Engineer: What does this site ask of a binder? The target is a DUF1364 domain-containing protein, and its surface here mixes greasy leucines and isoleucines with acidic glutamates and a polar loop. A binder has to bury oil without leaving charge unanswered.

Analyst: That is the problem. The binder is an 80-residue minibinder that meets the target with its first and third helices. Nothing here was measured at the bench: structures and effects alike are computed.

Engineer: Here are the two chains.

Target sequence: MVQRMDLCLTIMSKITQSAKGENCTVRIIGCCNGNPETTVMAHLNGIRYKHGTGQKVNDLHGAYCCSSCHDAIDGRVRTSYSKDELKLFHLEGVIETQLRLIEKGLL

Starting binder: DVENAVVDMPIAILNGEPPKDFAEELREIAKKLSKRLALKFLEVMALLIKKNPEKLGDKAKKFLEEVEELIKEVKKIKNN

Predicted complex (target, then binder):
Amino acid sequence: MVQRMDLCLTIMSKITQSAKGENCTVRIIGCCNGNPETTVMAHLNGIRYKHGTGQKVNDLHGAYCCSSCHDAIDGRVRTSYSKDELKLFHLEGVIETQLRLIEKGLL
Amino acid sequence: DVENAVVDMPIAILNGEPPKDFAEELREIAKKLSKRLALKFLEVMALLIKKNPEKLGDKAKKFLEEVEELIKEVKKIKNN
Repeated sequence: MVQRMDLCLTIMSKITQSAKGENCTVRIIGCCNGNPETTVMAHLNGIRYKHGTGQKVNDLHGAYCCSSCHDAIDGRVRTSYSKDELKLFHLEGVIETQLRLIEKGLL
Repeated sequence: DVENAVVDMPIAILNGEPPKDFAEELREIAKKLSKRLALKFLEVMALLIKKNPEKLGDKAKKFLEEVEELIKEVKKIKNN
């Protein structure tokens, strides 16, 4: 019972840490390295406002993302994709990461 | 914008604060996504409602039915 009262704080720290060892969800074609050892939580840019006290759950706008896809969506390397296309890959990863978080019991 | 919405809607369920026009808001979000992404997003919403019925009280069944009905609608829009 006490564990449920701490869930909000635990989810935020565990959500970010859960990216370690996960397969990339962003999977930019021609870019993704497929190496789970490089995976981090890559957050969507421009997420600013939340309902009520929801500022603590900003980690839900992140995607499990390998180092190569992360460099591409941050603009550190060139790709054949437009900025809007890269945002779509990133958003796809966010939604898939939410599914994986539910499977892990972290949502 | 759609990026905010796909994050804000799950958070709203987890906080027990779904918007007044829940089905309409989900439909608008789904229209801005590809069929595949819309179905994945709606699956997230359905699973969160199923796992957190106490957050939504008596309305949990209604919200779940609205999500599942929209899933059926999205499956029919594009057969590709």

Engineer: Start with the third helix. Does Arg36Asn plus Leu48Arg compromise predicted binding relative to the parent, here the starting design?

Analyst: Yes, by a large predicted margin, so the parent stays. Binder Arg36 forms a salt bridge with target Glu92, and Asn36 has no steady contact. Binder Leu48 packs on target Ile102 and Leu107, whereas Arg48 only grazes that area. Probably a charge suits this greasy patch poorly, but the pair doesn't separate the two losses.

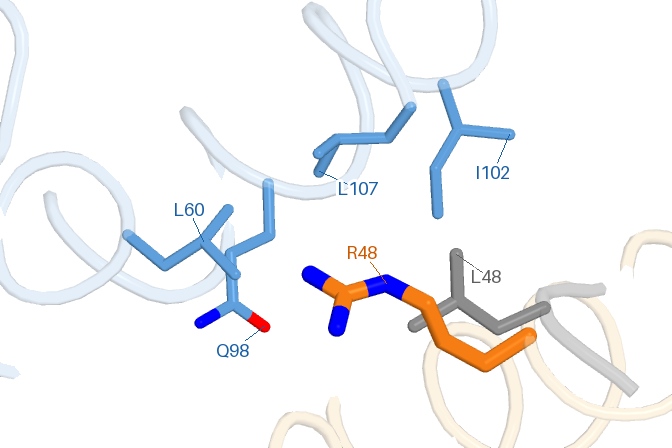
Close-up of Leu48Arg, old side chain gray and new one orange, with target Leu60, Gln98, Ile102 and Leu107 in blue. The close-ups each come from a single predicted structure, whose polar contacts are dashed; the text counts only contacts that most of the models share.

Engineer: Now Asn4Leu on the first helix, with Glu17Asn in a loop. Is this a worse binder than the parent, as predicted?

Analyst: No, it is expected to bind about the same, and neither edit is kept. Asn4 lies near target Ile47 with little contact; Leu4 packs on target Tyr49. Position 17 has no steady target contact either way. The new greasy contact seems to buy nothing overall.

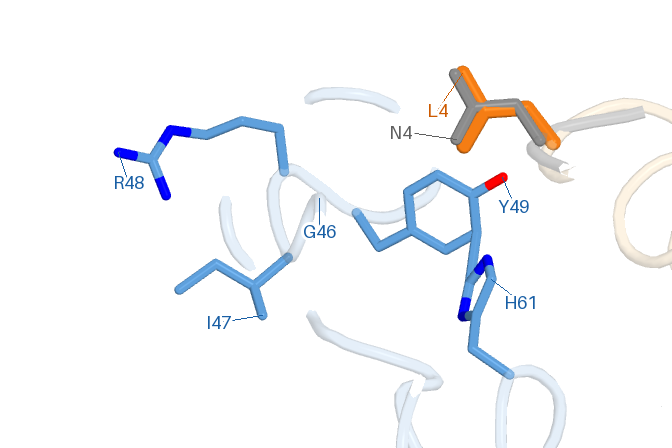
Close-up of Asn4Leu with target Gly46, Ile47, Arg48, Tyr49 and His61.

Engineer: Tell me plainly whether Pro10Tyr with Lys40Trp helps or harms the predicted binding.

Analyst: Harms, and severely, according to the prediction; the parent is unchanged. Binder Lys40 pairs with target Glu96 and packs on Leu99. Trp40 can't carry the positive charge that answers the glutamate, which may contribute. The model doesn't settle on a reliable placement for the variant, though, so its new contacts can't be read, nor can blame be divided with Tyr10.

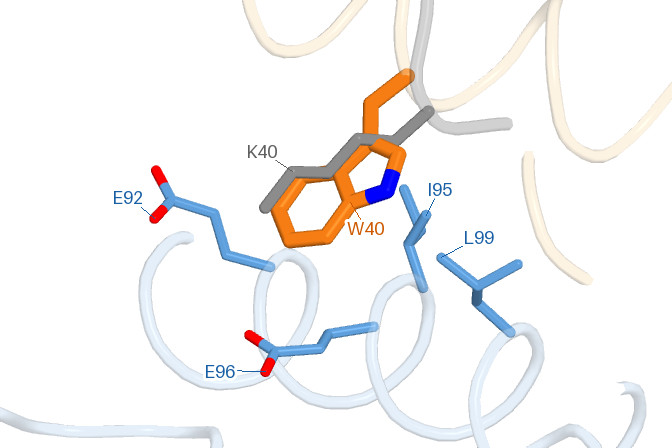
Close-up of Lys40Trp with target Glu92, Ile95, Glu96 and Leu99.

Engineer: With respect to the target, does the Asp8Glu variant bind more tightly than the parent in the predictions?

Analyst: No, predicted binding is essentially unchanged, and Asp8 stays. It sits at the edge, close to target Tyr49 without firm contact, and Glu8 has no steady contact at all. Binder Ile11 also loses its packing on target Leu60. The edit keeps the charge and adds only a little length, which may be why so little changes.

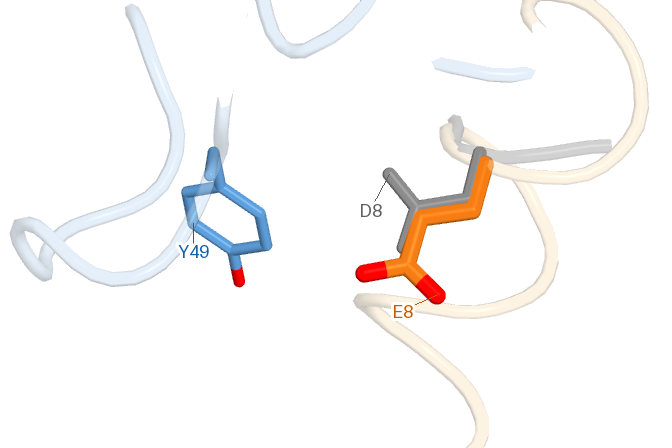
Close-up of Asp8Glu with target Tyr49.

Engineer: Which direction does the predicted affinity move with Ile11Leu and Glu43Lys together?

Analyst: Upward, plainly, so both edits carry forward into a new parent. Binder Ile11 packs on target Val57 and Leu60; Leu11 keeps both and adds Tyr49. Position 43 packs on target Leu99 before and after, but its charge flips. A positive side chain may suit a surface containing Glu92 and Glu96, although no new salt bridge appears. The gain belongs to the pair.

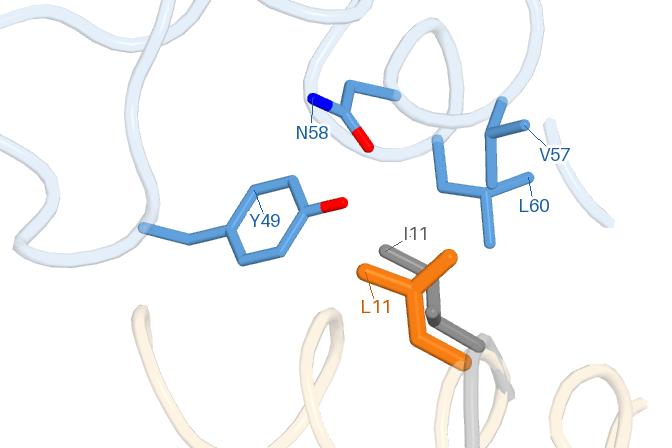
Close-up of Ile11Leu with target Tyr49, Val57, Asn58 and Leu60.

Engineer: From that parent, does the Val44Thr, Leu47Ile variant lose or gain predicted affinity?

Analyst: It loses affinity in the prediction, and the parent stands. Binder Val44 packs on target Gln98, Leu99 and Ile102, while Thr44 keeps only Gln98. Leu47 packs on Ile102; Ile47 makes just glancing contact there. Trading oil for a polar group at 44 probably costs something, but the edits came together.

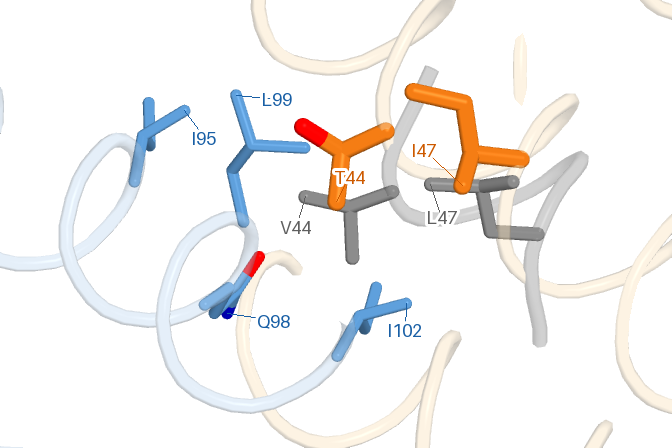
Close-up of Val44Thr and Leu47Ile with target Ile95, Gln98, Leu99 and Ile102.

Engineer: Does Leu37Lys, on its own, compromise predicted binding?

Analyst: Yes, it is predicted to, so Leu37 stays. Leu37 packs on target Glu92 and Ile95. Lys37 gains a salt bridge with Glu92 but gives up Ile95. Here the added charge pairing apparently doesn't repay the lost greasy contact.

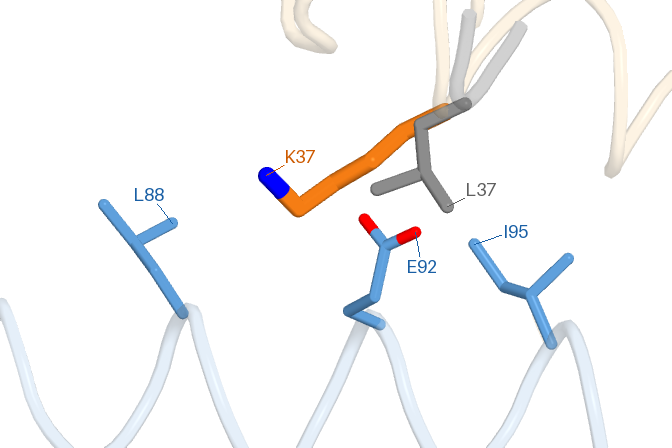
Close-up of Leu37Lys with target Leu88, Glu92 and Ile95.

Engineer: Is the binder predicted to be worse after Leu48Ala than the parent is?

Analyst: Yes, it is expected to bind worse, and the edit is dropped. Leu48 packs on target Ile102 and Leu107; Ala48 reaches neither. Elsewhere binder Val7 and Asp8 pick up new contacts, but they don't rescue the prediction. The small side chain likely leaves the greasy patch uncovered.

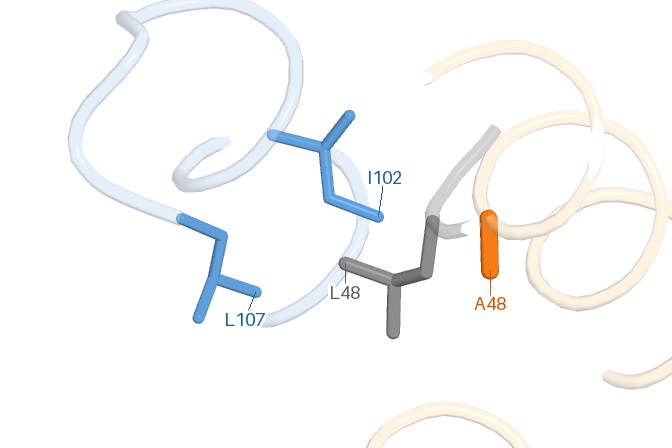
Close-up of Leu48Ala with target Ile102 and Leu107.

Engineer: Tell me plainly whether Phe41Ile helps or harms the predicted binding.

Analyst: Neither, really, by prediction; the parent keeps Phe41. Both side chains pack on target Ile95. Around them contacts are swapped: binder Val2 gains target Leu91, for instance, while Val7 and Leu11 lose Leu60. One greasy group stands in for another.

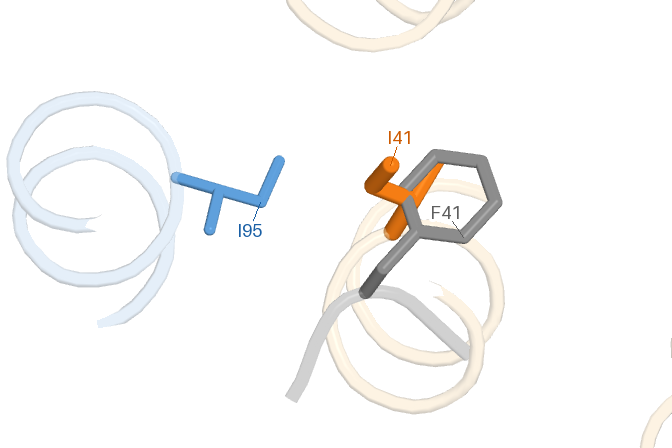
Close-up of Phe41Ile with target Ile95.

Engineer: Does the Lys43Val, Leu47Trp variant bind more tightly than the parent, going by the model?

Analyst: No; predicted binding is weaker, and neither edit is kept. Lys43 packs on target Leu99, which Val43 hardly reaches. Trp47 holds Ile102 and adds target Glu103, so more contact at 47 doesn't bring a better prediction. Losing the lysine's reach and charge may matter, but the pair can't prove it.

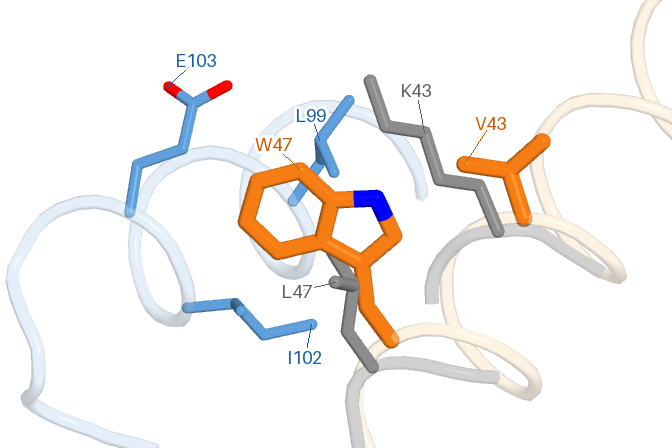
Close-up of Leu47Trp and Lys43Val with target Leu99, Ile102 and Glu103.

Engineer: Back to position 4. Which way does predicted affinity move with Asn4Gln?

Analyst: Upward, plainly, and as a single edit it earns the credit itself. Gln4 joins the parent. Asn4 only hovers near target Ile47, Arg48 and Tyr49; Gln4 packs on Ile47, and its side chain hydrogen-bonds to the backbone of Arg48. The longer amide probably reaches what the shorter one misses.

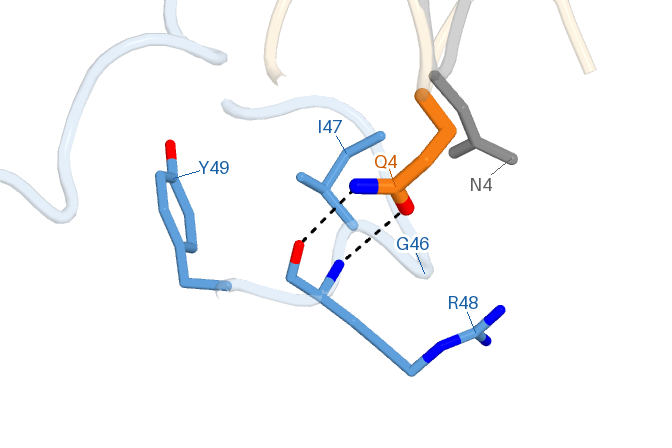
Close-up of Asn4Gln with target Gly46, Ile47, Arg48 and Tyr49.

Engineer: Phe41Ile again, now beside Gln4. Does it lose or gain predicted affinity against this newer parent?

Analyst: It loses affinity this time, by prediction, so Phe41 stays. Ile41 still packs on target Ile95, but binder Lys40 no longer packs on Leu99. That neighboring loss may contribute. The contacts don't fully explain why the same swap was neutral before.

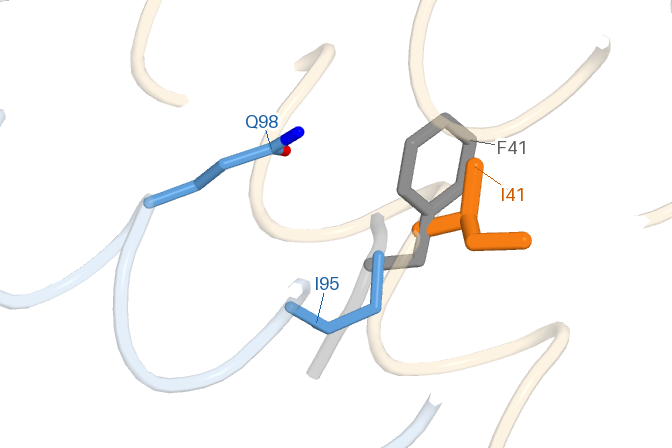
Close-up of Phe41Ile with target Ile95 and Gln98.

Engineer: Does Val6Tyr with Leu47Lys compromise predicted binding relative to the parent?

Analyst: Yes, by a wide predicted margin; both are rejected. Val6 packs on target Leu91 and Ile95, and its backbone hydrogen-bonds to Gln98. Tyr6 keeps the packing but loses that bond. Lys47 still packs on Ile102 and adds Leu99, yet binder Glu3, Val7 and Lys40 each lose a greasy contact. Tyrosine's bulk may disturb the fit, though Lys47 could share the blame.

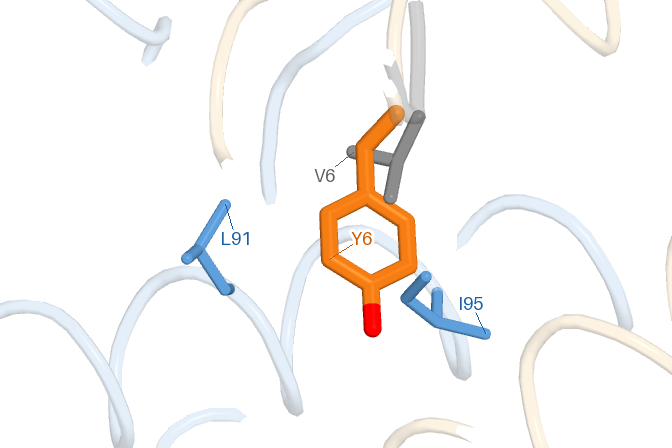
Close-up of Val6Tyr with target Leu91 and Ile95.

Engineer: Is the Leu48Asn variant a worse binder than the parent, as computed?

Analyst: Yes, it is predicted to bind worse, so Leu48 holds its place. Leu48 packs on target Ile102, while Asn48 merely skims Ile102 and Leu107. A polar amide is probably a poor match for that oily surface.

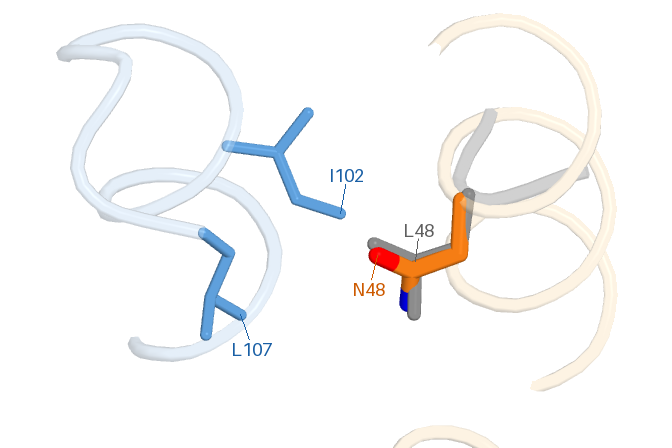
Close-up of Leu48Asn with target Ile102 and Leu107.

Engineer: Glu3Arg and Leu33Phe next. Tell me plainly: predicted help or harm?

Analyst: Harm, and a large one in the prediction; the parent is unchanged. Glu3 packs on target Leu44. Arg3 keeps that, adds Leu91 and hydrogen-bonds to the backbone of Asn45, but it also puts a positive charge close to target Lys87. That repulsion may outweigh the gains. Position 33 has only marginal contact before and after, and its share is unresolved.

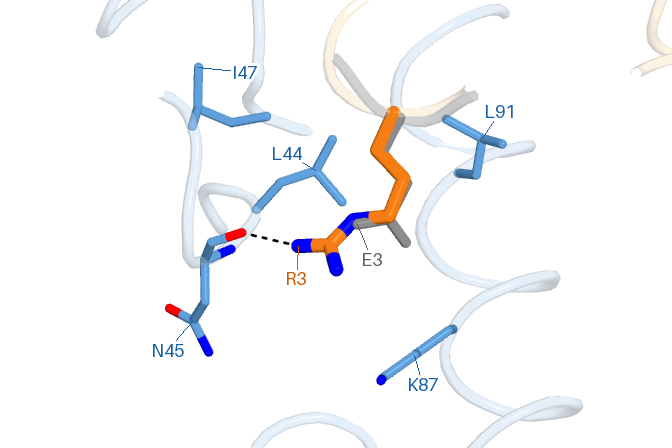
Close-up of Glu3Arg with target Leu44, Asn45, Ile47, Lys87 and Leu91.

Engineer: With Leu33Ala and Leu47Tyr, does the model expect tighter binding than the parent's?

Analyst: No; binding is predicted to be far weaker, and both edits are dropped. Tyr47 packs on target Ile102, as Leu47 does, and on Leu99. Ala33 loses a marginal contact with Leu91. But the whole binder shifts, and Gln4 loses its hydrogen bond to Arg48. A bulkier ring at 47 may not fit the original placement, though the pair leaves that open.

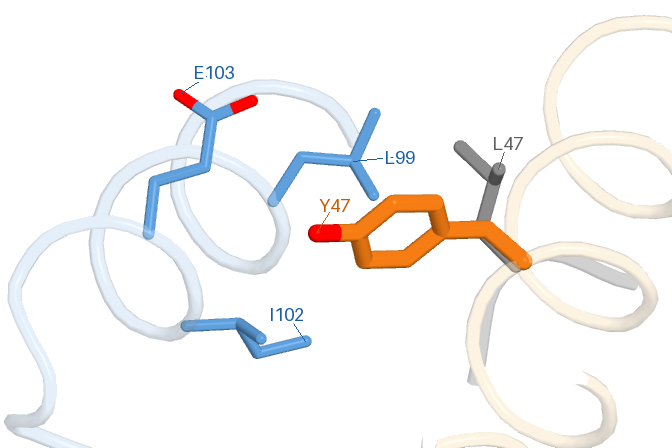
Close-up of Leu47Tyr, with the old binder laid onto the new pose and target Leu99, Ile102 and Glu103 shown.

Engineer: Which direction does predicted affinity take with Gln4Glu and Phe41Ile?

Analyst: Sharply downward in the prediction, so the parent keeps Gln4 and Phe41. Glu4 has no steady contact, losing both Ile47 and the hydrogen bond to Arg48's backbone. Phe41Ile alone was already predicted to harm this parent, but less severely, which suggests Glu4 adds damage. Binder Glu3 gains a salt bridge with target Lys87, evidently not enough to compensate.

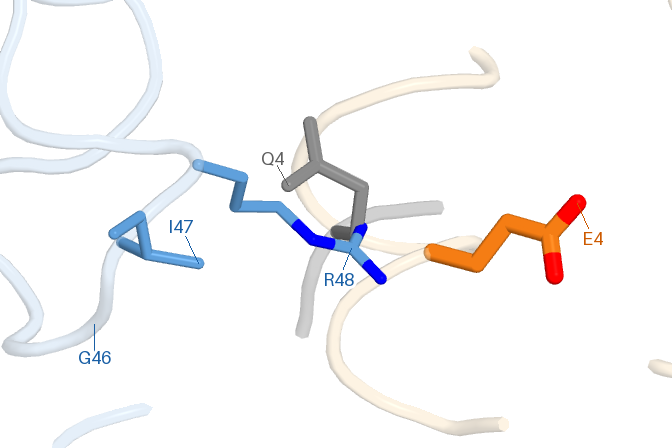
Close-up of Gln4Glu with target Gly46, Ile47 and Arg48.

Engineer: Which design stands at the end?

Analyst: The parent carrying Ile11Leu, Glu43Lys and Asn4Gln is the overall best, predicted to be far better than the start, with a confidently modelled interface.

Final binder: DVEQAVVDMPLAILNGEPPKDFAEELREIAKKLSKRLALKFLKVMALLIKKNPEKLGDKAKKFLEEVEELIKEVKKIKNN

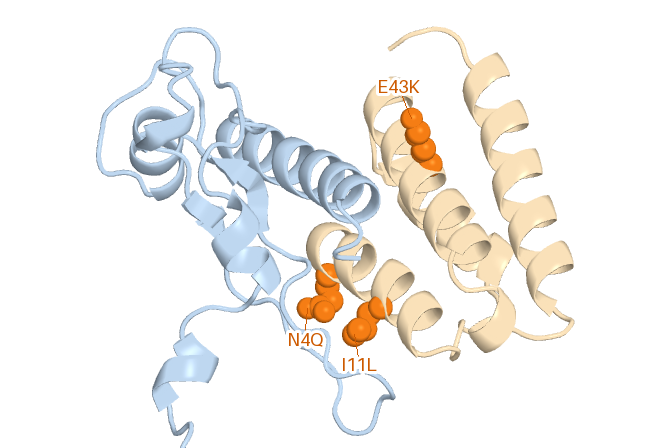
The whole final complex, target pale blue and binder pale orange, with side chains that differ from the start as orange spheres.

Engineer: So what does this target want from a binder?

Analyst: The predictions favor a greasy stripe on the third helix, flanked by positive charge. Leu37 and Leu48 have the clearest support, since single edits there weaken predicted binding. Leu47 and Val44 also look worth keeping: every substitute tried did worse, though always in a pair. Phe41 is preferred in the final setting, less clearly in the earlier one.

For charge, Lys40 faces target Glu92 and Glu96, and Arg36 pairs with Glu92. Keeping both is sensible, though neither was tested alone. Lys43 is favored too, again only from paired edits.

On the first helix, position 4 wants a neutral side chain long enough to reach the loop at Ile47 and Arg48; glutamine does this best. Leu11 suits the greasy pocket of Tyr49, Val57 and Leu60, while compact Val6 and acidic Glu3 look safer than the tyrosine and arginine tried there.

What to avoid is polar or shrunken side chains against Ile102, extra bulk at 47, and trading buried oil for one more salt bridge. More contacts alone don't guarantee a better prediction.